Editing a minibinder against a Cohaesibacter Hpt domain-containing protein

A phenylalanine sits in the loop that ends the target, an Hpt domain-containing protein from Cohaesibacter. This tail and several helical stretches make up the site for a 72-residue minibinder. All structures and binding outcomes here are computed predictions, and none comes from an experiment.

Target sequence: MIEQLRALIKRHCTTLGQELAEIDLSLTRLHCAGDQCQHIAIEAADRAHKVKGSSGTIGFNEISQSAAKLERYLKELGNTAGPITQEQEIRIEALFSDLKDLVEEASPEQSTLYDAQIPAFQNRK

Starting binder: MSILELIRERIKKGDADSVVEAFELIKKALADGEDIEELEILLEEEKKNAPNPVQEELVEIFEKMVEEYKEQ

Predicted structure:
């Protein structure tokens, strides 16, 4: 079991860059969206929500909390009429940059589950 | 509340501490001779309802834990 759990943790670290690239694409389209800004903001928030949940489940709490901040702001934009302002773009870029920095430094050993005692059918103290 | 319902709650909560508890509860349920078919149905339901691929893969690890027990 621990080998499979560690493999999952390692795959998560490997795929986080791809997940952020998908968020980045949504954020780029948000800039040019016109009357679709709210819809695209909600789609980007949904992507951030999945990063928050998956990272929290597998013990990457700082990444999870950073994704939650981005998700929350994008949901607020999705509920606000009108095009995105420059101030809003700057705030999105700051929140996304914070998340990106954490993901770039992520390693499997930072997971709270990496060294957890979770062996299938092994004795516990 | 039954041990099977405790397992479901831990999987639904889905934070890292709950994941550790779910492993321990599943091991205990198997050791105590709980209904394996009900546990398998529970795991299949939670896999279908998983909110992201990581949770889905985690439930697959729980399913393999049950399958390994059955092969003993």
């Amino acid at each position: 079991m621990i080998e499979q759990l560690r493999a999952l943790i390692k795959r998560h670290c490997t795929t986080l860059g791809q997940e952020l690239a998908e968020i980045d694409l949504s954020l780029t389209r948000l800039h040019c969206a016109g009357d679709q800004c709210q819809h695209i903001a909600i789609e980007a928030a949904d992507r951030a929500h999945k990063v928050k949940g998956s990272s929290g489940t597998i013990g990457f709490n700082e990444i999870s909390q950073s994704a939650a901040k981005l998700e929350r702001y994008l949901k607020e934009l999705g509920n606000t009429a009108g095009p995105i302002t420059q101030e809003q773009e700057i705030r999105i870029e700051a929140l996304f940059s914070d998340l990106k920095d954490l993901v770039e430094e992520a390693s499997p050993e930072q997971s709270t589950l990496y060294d957890a005692q979770i062996p299938a059918f092994q004795n516990r103290k | 509340m039954s041990i099977l319902e405790l397992i479901r709650e831990r999987i639904k909560k889905g934070d890292a501490d709950s994941v550790v508890e779910a492993f321990e509860l599943i091991k205990k349920a198997l050791a105590d001779g709980e209904d394996i078919e009900e546990l398998e149905i529970l795991l299949e339901e939670e896999k279908k309802n998983a909110p992201n691929p990581v949770q889905e893969e985690l439930v697959e690890i729980f399913e393999k834990m049950v399958e390994e027990y059955k092969e003993q």

Each design is compared with the baseline, the best binder up to that point. Edited residues always belong to the binder.

1. What comes of alanine in place of Val20, a helix 2 residue resting against target Ile118? The edit is predicted to diminish binding, so valine stays. Ala20 only grazes target Leu113, although binder Lys27 gains contact with target Pro119. Alanine is probably too short to cover the isoleucine.

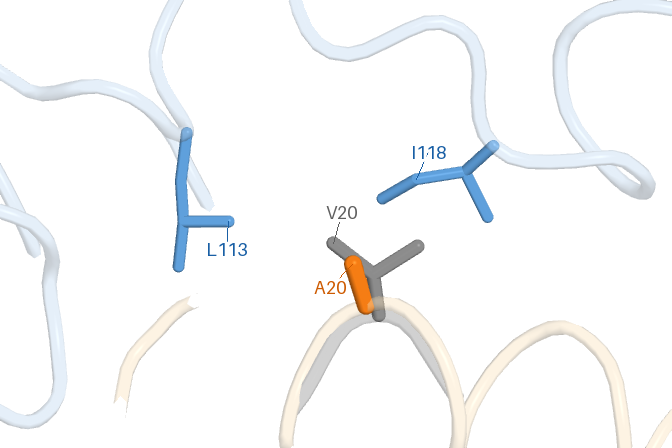
Alanine (orange) in place of Val20 (gray), with target Leu113 and Ile118 in blue. Dashes in these pictures mark polar contacts in a single prediction; some don't hold up in repeat predictions, and the text doesn't count them.

2. How about leucine in place of both Ala16 and Val54? Ala16, in helix 2, touches target Leu113 and shares a backbone hydrogen bond with target Gly56; Val54, in helix 4, meets target Leu8, His12, Ser54 and Ile58. The design scores far below the baseline and cannot be placed reliably on the target. Either leucine may crowd a snug spot.

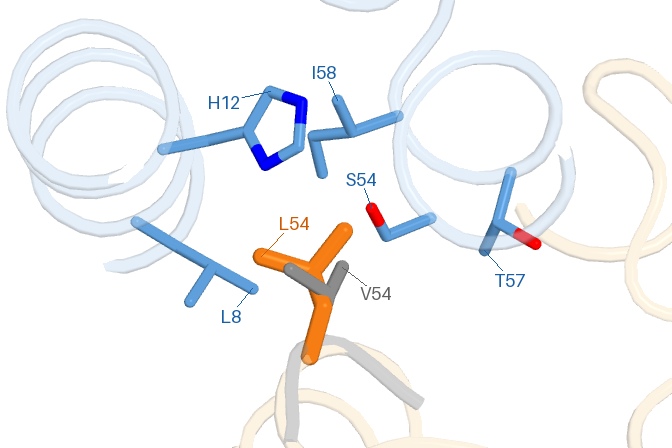
Leucine in place of Val54, with target Leu8, His12, Ser54, Thr57 and Ile58.

3. What follows from asparagine in place of Glu24, a helix 2 residue with no lasting target contact? This is predicted to boost binding, and Asn24 enters the baseline. It lies against target Pro119 and hydrogen-bonds to the backbone of target Ala120, while binder Phe23 reaches target Phe121. A shorter, neutral amide may let the tail settle closer.

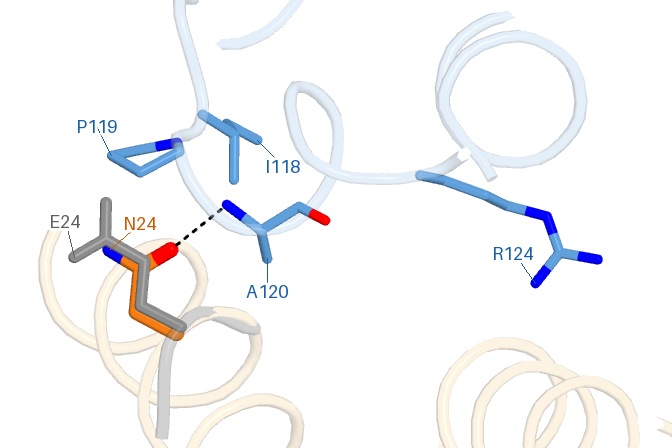
Asparagine in place of Glu24, with target Ile118, Pro119, Ala120 and Arg124.

4. What does glycine do in place of Leu58, which brushes target Leu5, Leu8 and Thr57 from helix 4? The predicted effect is strongly negative, and no dependable bound arrangement emerges. Glycine removes a hydrophobic side chain and tends to loosen helices, so this face of the binder may lose its support.

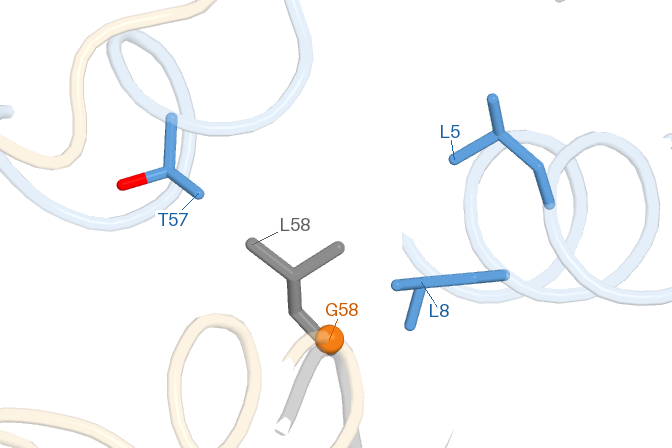
Glycine in place of Leu58, beside target Leu5, Leu8 and Thr57.

5. And valine in place of that same Leu58, with glycine in place of Met65, which leans on target Met1 from helix 4? The design scores above the baseline, and both edits carry forward. Val58 lightly touches target Leu8, Thr57 and Ile58, and Gly65 grazes target Met1 and Phe121. Binder Phe23 gains target Met1 and Pro119, and binder Ile26 gains target Phe121. Meanwhile binder Val20 eases off target Ile118, and binder Asn24 and Lys27 lose their links to target Ala120. Smaller residues may let the tail reseat, though neither edit can be credited alone.

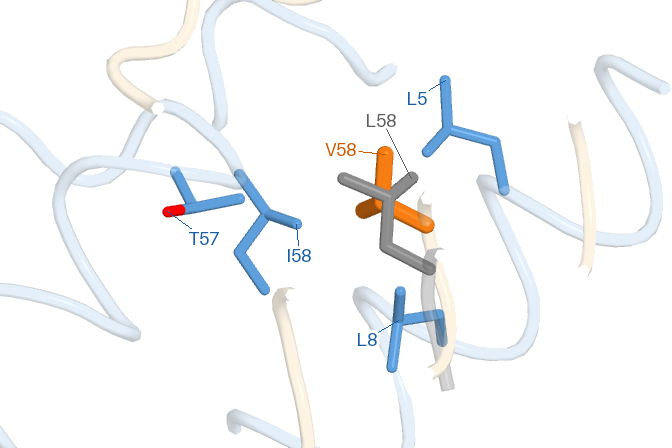
Valine in place of Leu58, with target Leu5, Leu8, Thr57 and Ile58.

6. How does asparagine fare in place of Val58, with its light contacts to target Leu8, Thr57 and Ile58? It is predicted to diminish binding sharply, leaving the binder's placement uncertain. Asparagine is close to valine in size, so the likely trouble is a polar amide in largely hydrophobic surroundings.

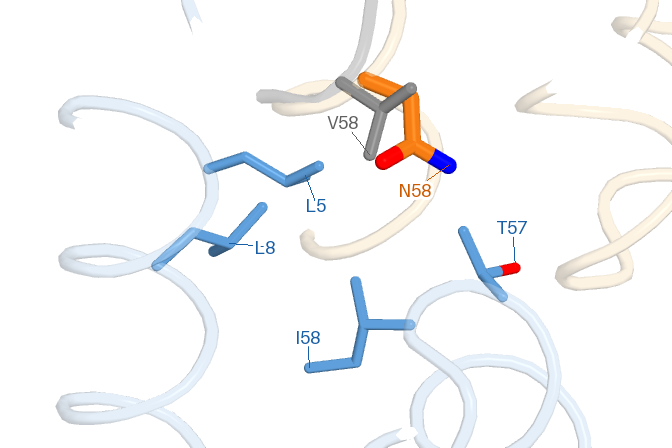
Asparagine in place of Val58, overlaid on the earlier design's pose, with target Leu5, Leu8, Thr57 and Ile58.

7. What about glutamine in place of Leu6 in helix 1 and alanine in place of Glu21 in helix 2, neither in regular contact with the target? The design scores about level with the baseline, which stands. The new residues also stay clear of the target, which probably explains the tie.

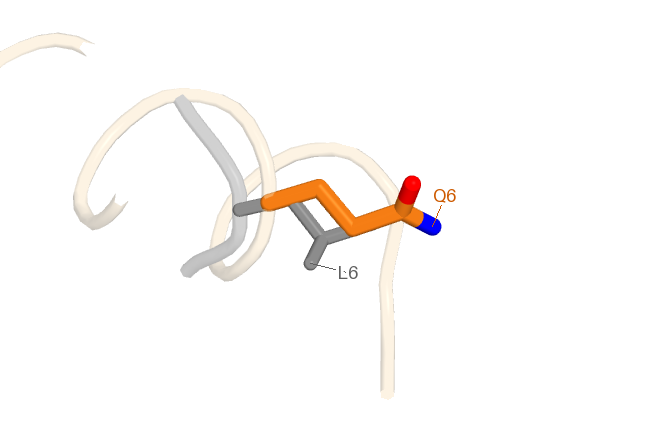
Glutamine in place of Leu6, with no target residue near enough to draw.

8. What happens in helix 4 with leucine in place of Lys64 and asparagine in place of Tyr69? Lys64 skims target Gln4, while Tyr69 lies along target Phe121, Gln122 and Asn123, hydrogen-bonding to the last. The predicted effect is negative. Leu64 has no consistent partner, and Asn69 only brushes target Phe121 and Gln122. Binder Gln72 loses its hydrogen bonds to the tail, though binder Lys27 now bonds to the backbone of target Ala120. Losing the ring is a plausible cause, but the edits are not tested separately.

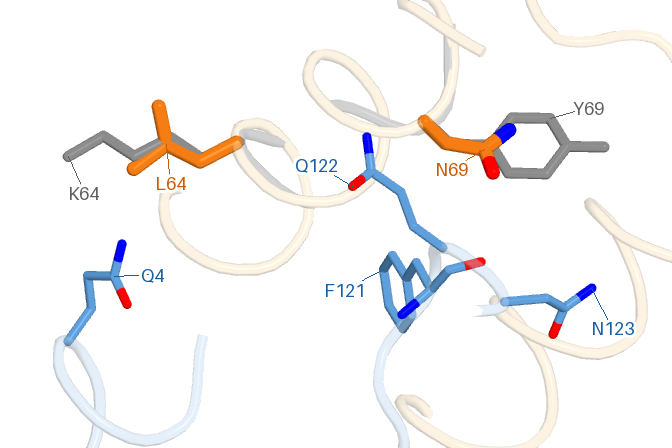
Asparagine in place of Tyr69 and leucine in place of Lys64, with target Gln4, Phe121, Gln122 and Asn123.

9. Where do alanine in place of Glu57 and asparagine in place of Glu71 lead? In helix 4, Glu57 touches target Leu8 and forms a salt bridge with target Arg11; Glu71 has no stable target partner. Predicted binding is essentially unchanged, and neither edit is kept. Ala57 still meets target Leu8, but the bridge goes, binder Val19 loses target Leu113, and binder Val54 loses target Leu8. The bridge may add little, as is common for charge pairs exposed to water.

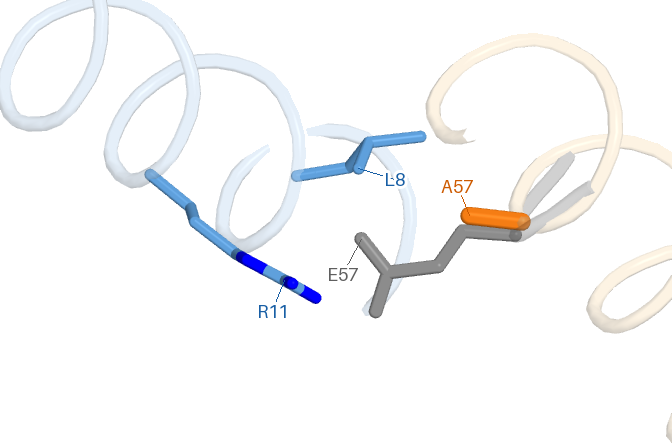
Alanine in place of Glu57, with target Leu8 and Arg11.

10. How does tryptophan compare in place of Tyr69, the partner of target Phe121, Gln122 and Asn123? The predicted effect is neutral, so tyrosine remains. Trp69 covers the same residues, keeps the backbone hydrogen bond to target Asn123 and bonds to the backbone of target Gln122. Either broad ring seems to suit this stretch.

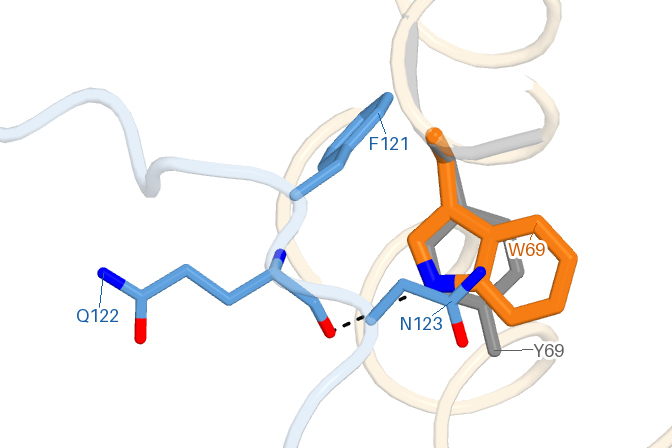
Tryptophan in place of Tyr69, with target Phe121, Gln122 and Asn123.

11. What results from glutamate in place of Leu30, which sits against target Phe121 from helix 2? The design scores far below the baseline. Glu30 makes no lasting contact, binder Ile26 and Tyr69 lose target Phe121, and binder Phe23 loses target Pro119. A charge probably disrupts the hydrophobic cradle around the target's ring.

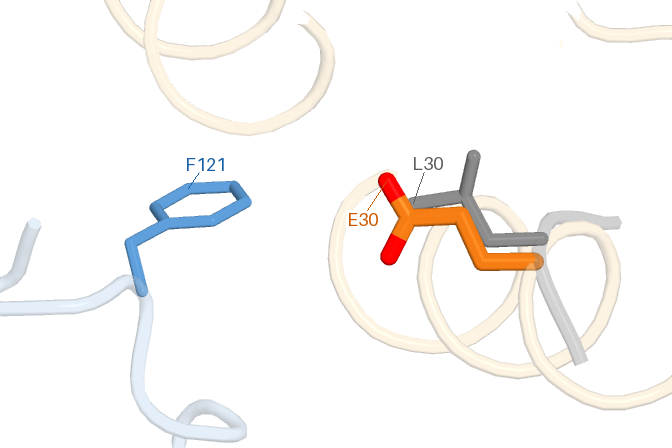
Glutamate in place of Leu30, beside target Phe121.

12. What if helix 2 carries phenylalanine in place of both Asn24 and Ile26, which touch target Pro119 and Phe121 respectively? The pair is predicted to diminish binding. Each ring keeps its predecessor's partner and binder Phe62 gains target Phe121, but binder Val19 loses target Leu113. Added bulk may shift the helix, though the contacts offer no clear explanation.

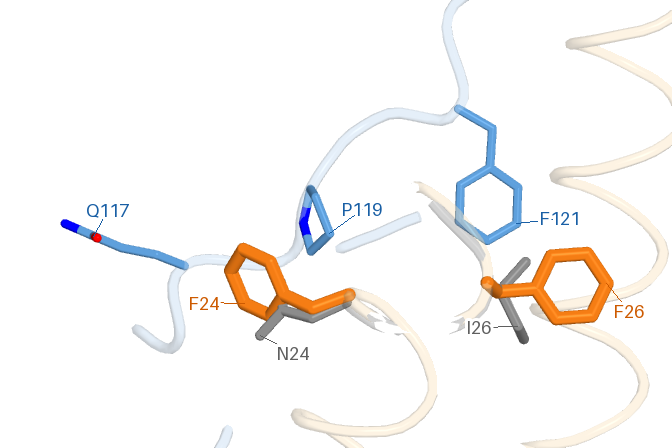
Phenylalanine in place of Asn24 and Ile26, with target Gln117, Pro119 and Phe121.

13. How does methionine do in place of Lys27, a helix 2 residue lying against target Pro119 and Phe121? The predicted effect is large and negative. Met27 meets target Ala120 instead, binder Phe23 loses target Pro119, and binder Ile26 and Leu30 lose target Phe121. Lysine may help position the tail for its neighbours.

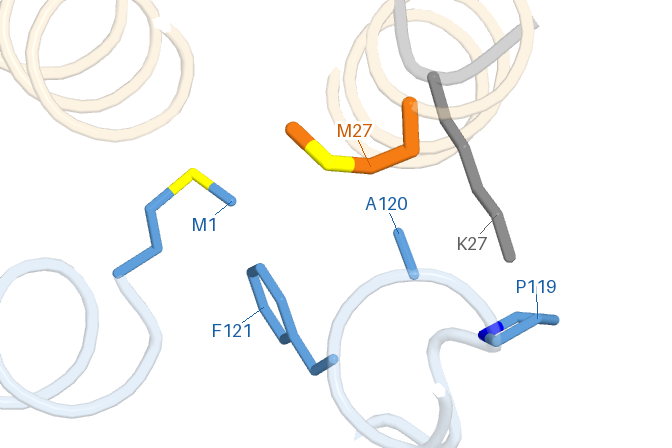
Methionine in place of Lys27, with target Met1, Pro119, Ala120 and Phe121.

14. What comes of combining alanine in place of Val20 with tryptophan in place of Tyr69? Val20 now only skims target Leu113, Ala116, Gln117 and Ile118, while Tyr69 lines target Phe121 through Asn123. The design scores about the same as the baseline and is not adopted. Ala20 grazes target Leu113, and Trp69 keeps tyrosine's partners. Valine may be more dispensable now that it no longer presses on target Ile118.

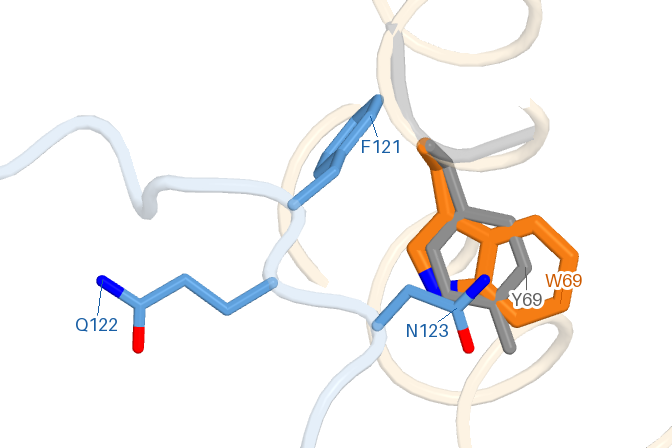
Tryptophan in place of Tyr69, alongside target Phe121, Gln122 and Asn123.

15. What about glutamine in place of Gly14 and phenylalanine in place of Lys27? Gly14, in a loop, hydrogen-bonds through its backbone to target Thr57; Lys27 contacts target Pro119 and Phe121. Together they are predicted to diminish binding. Gln14 bonds backbone to backbone with target Thr57, and Phe27 turns to target Met1 and Ala120. Binder Phe23 loses target Met1, and both it and binder Asn24 lose target Pro119, suggesting a displaced tail.

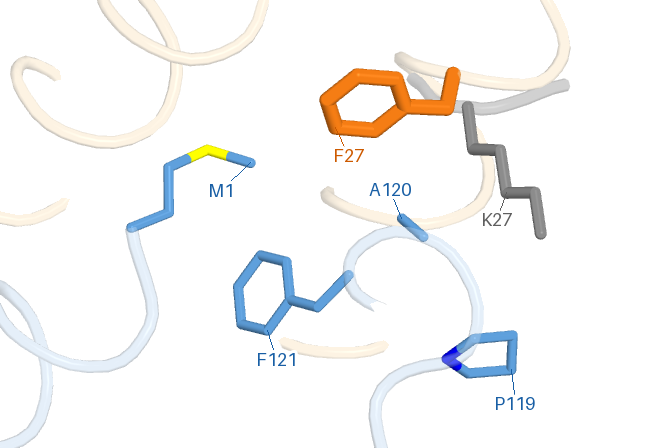
Phenylalanine in place of Lys27, with target Met1, Pro119, Ala120 and Phe121.

16. And phenylalanine alone in place of Lys27, the neighbour of target Pro119 and Phe121? This scores far below the baseline. Phe27 rests on target Ala120, binder Phe23 and Asn24 lose target Pro119, and binder Ile26 loses target Phe121. The ring thus probably accounts for the previous design's decline, which Gln14 may have softened.

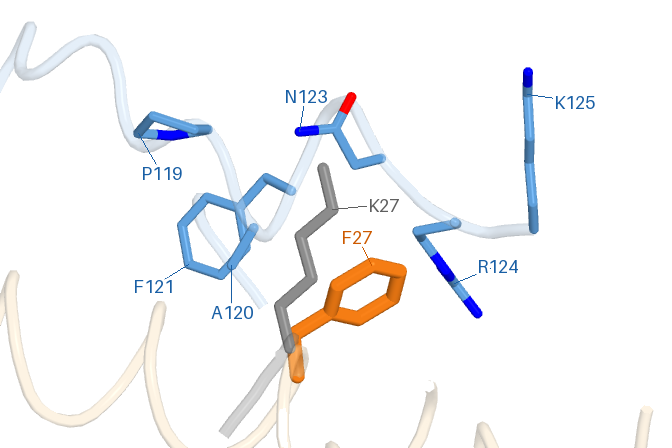
Phenylalanine in place of Lys27, with target Pro119, Ala120, Phe121, Asn123, Arg124 and Lys125.

17. What follows from tyrosine in place of Val20 and glutamine in place of Tyr69? Val20 brushes target Leu113 and Ala116 through Ile118, and Tyr69 spans target Phe121 through Asn123. The predicted effect is negative. Tyr20 settles on target Ala116, Gln117 and Ile118, hydrogen-bonding to that glutamine's backbone. Gln69, however, keeps only target Gln122, and binder Gln72 loses its tail hydrogen bonds and its contact with target Asn123. Those losses may outweigh the gains.

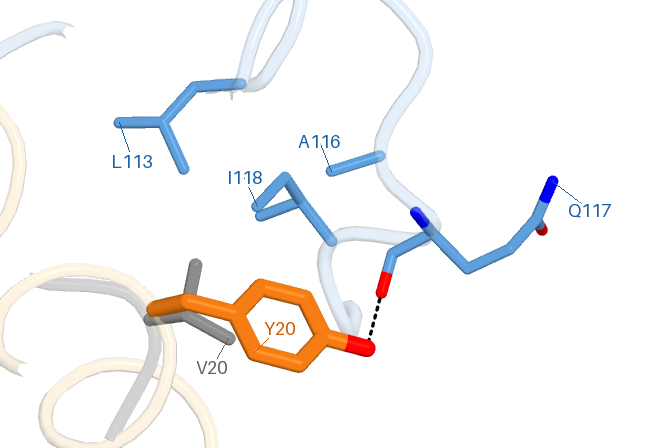
Tyrosine in place of Val20, with target Leu113, Ala116, Gln117 and Ile118.

18. How does valine fare in place of Lys27, against target Pro119 and Phe121? It is predicted to diminish binding greatly. Val27 keeps both partners, and although binder Phe23 loses target Pro119, the contacts hardly explain so large a drop. Lysine's charge, which methionine and phenylalanine also lack, may matter.

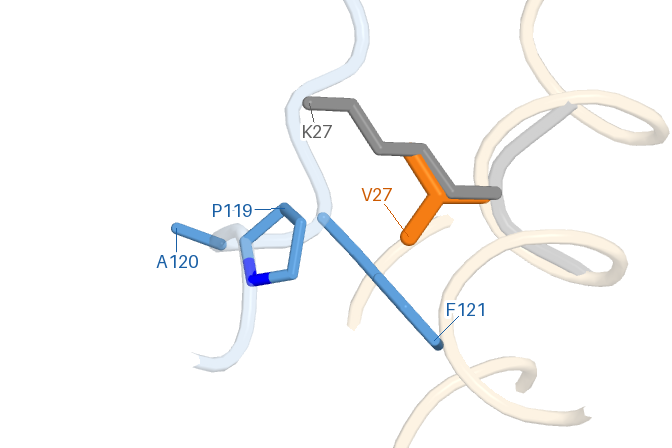
Valine in place of Lys27, with target Pro119, Ala120 and Phe121.

The best binder overall is design 5, with asparagine in place of Glu24, valine in place of Leu58 and glycine in place of Met65. It scores far above the start, and its interface is predicted with confidence.

Final binder: MSILELIRERIKKGDADSVVEAFNLIKKALADGEDIEELEILLEEEKKNAPNPVQEEVVEIFEKGVEEYKEQ

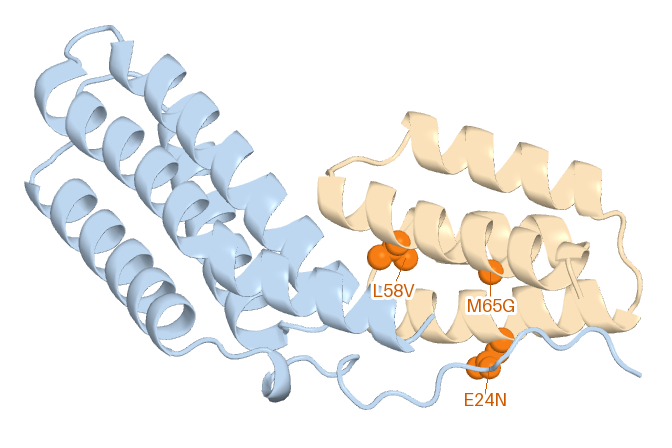
The final complex, with the target pale blue, the binder pale orange and the edited positions 24, 58 and 65 as orange spheres.

The predictions favor a binder that cradles the target's tail, especially Pro119 and Phe121. On binder helix 2, that means hydrophobic Phe23, Ile26 and Leu30, a small neutral amide at 24 and lysine at 27. Further along, they favor tyrosine or tryptophan at binder position 69, with Gln72 hydrogen-bonding to the tail's backbone.

Against the target's helices, the modelled interface uses binder Val54 and Ile61, backed by a hydrophobic residue at 58, best as valine paired with glycine at 65. Binder Gly14 and Ala16 add backbone hydrogen bonds, while the salt bridge from binder Glu57 appears optional.

In the binder, the predictions disfavor glutamate at 30, hydrophobic replacements at 27, and glycine or asparagine at 58. On the less certain evidence of paired edits, they also disfavor amides at 69 and extra bulk at 16 and 54 or at 24 and 26.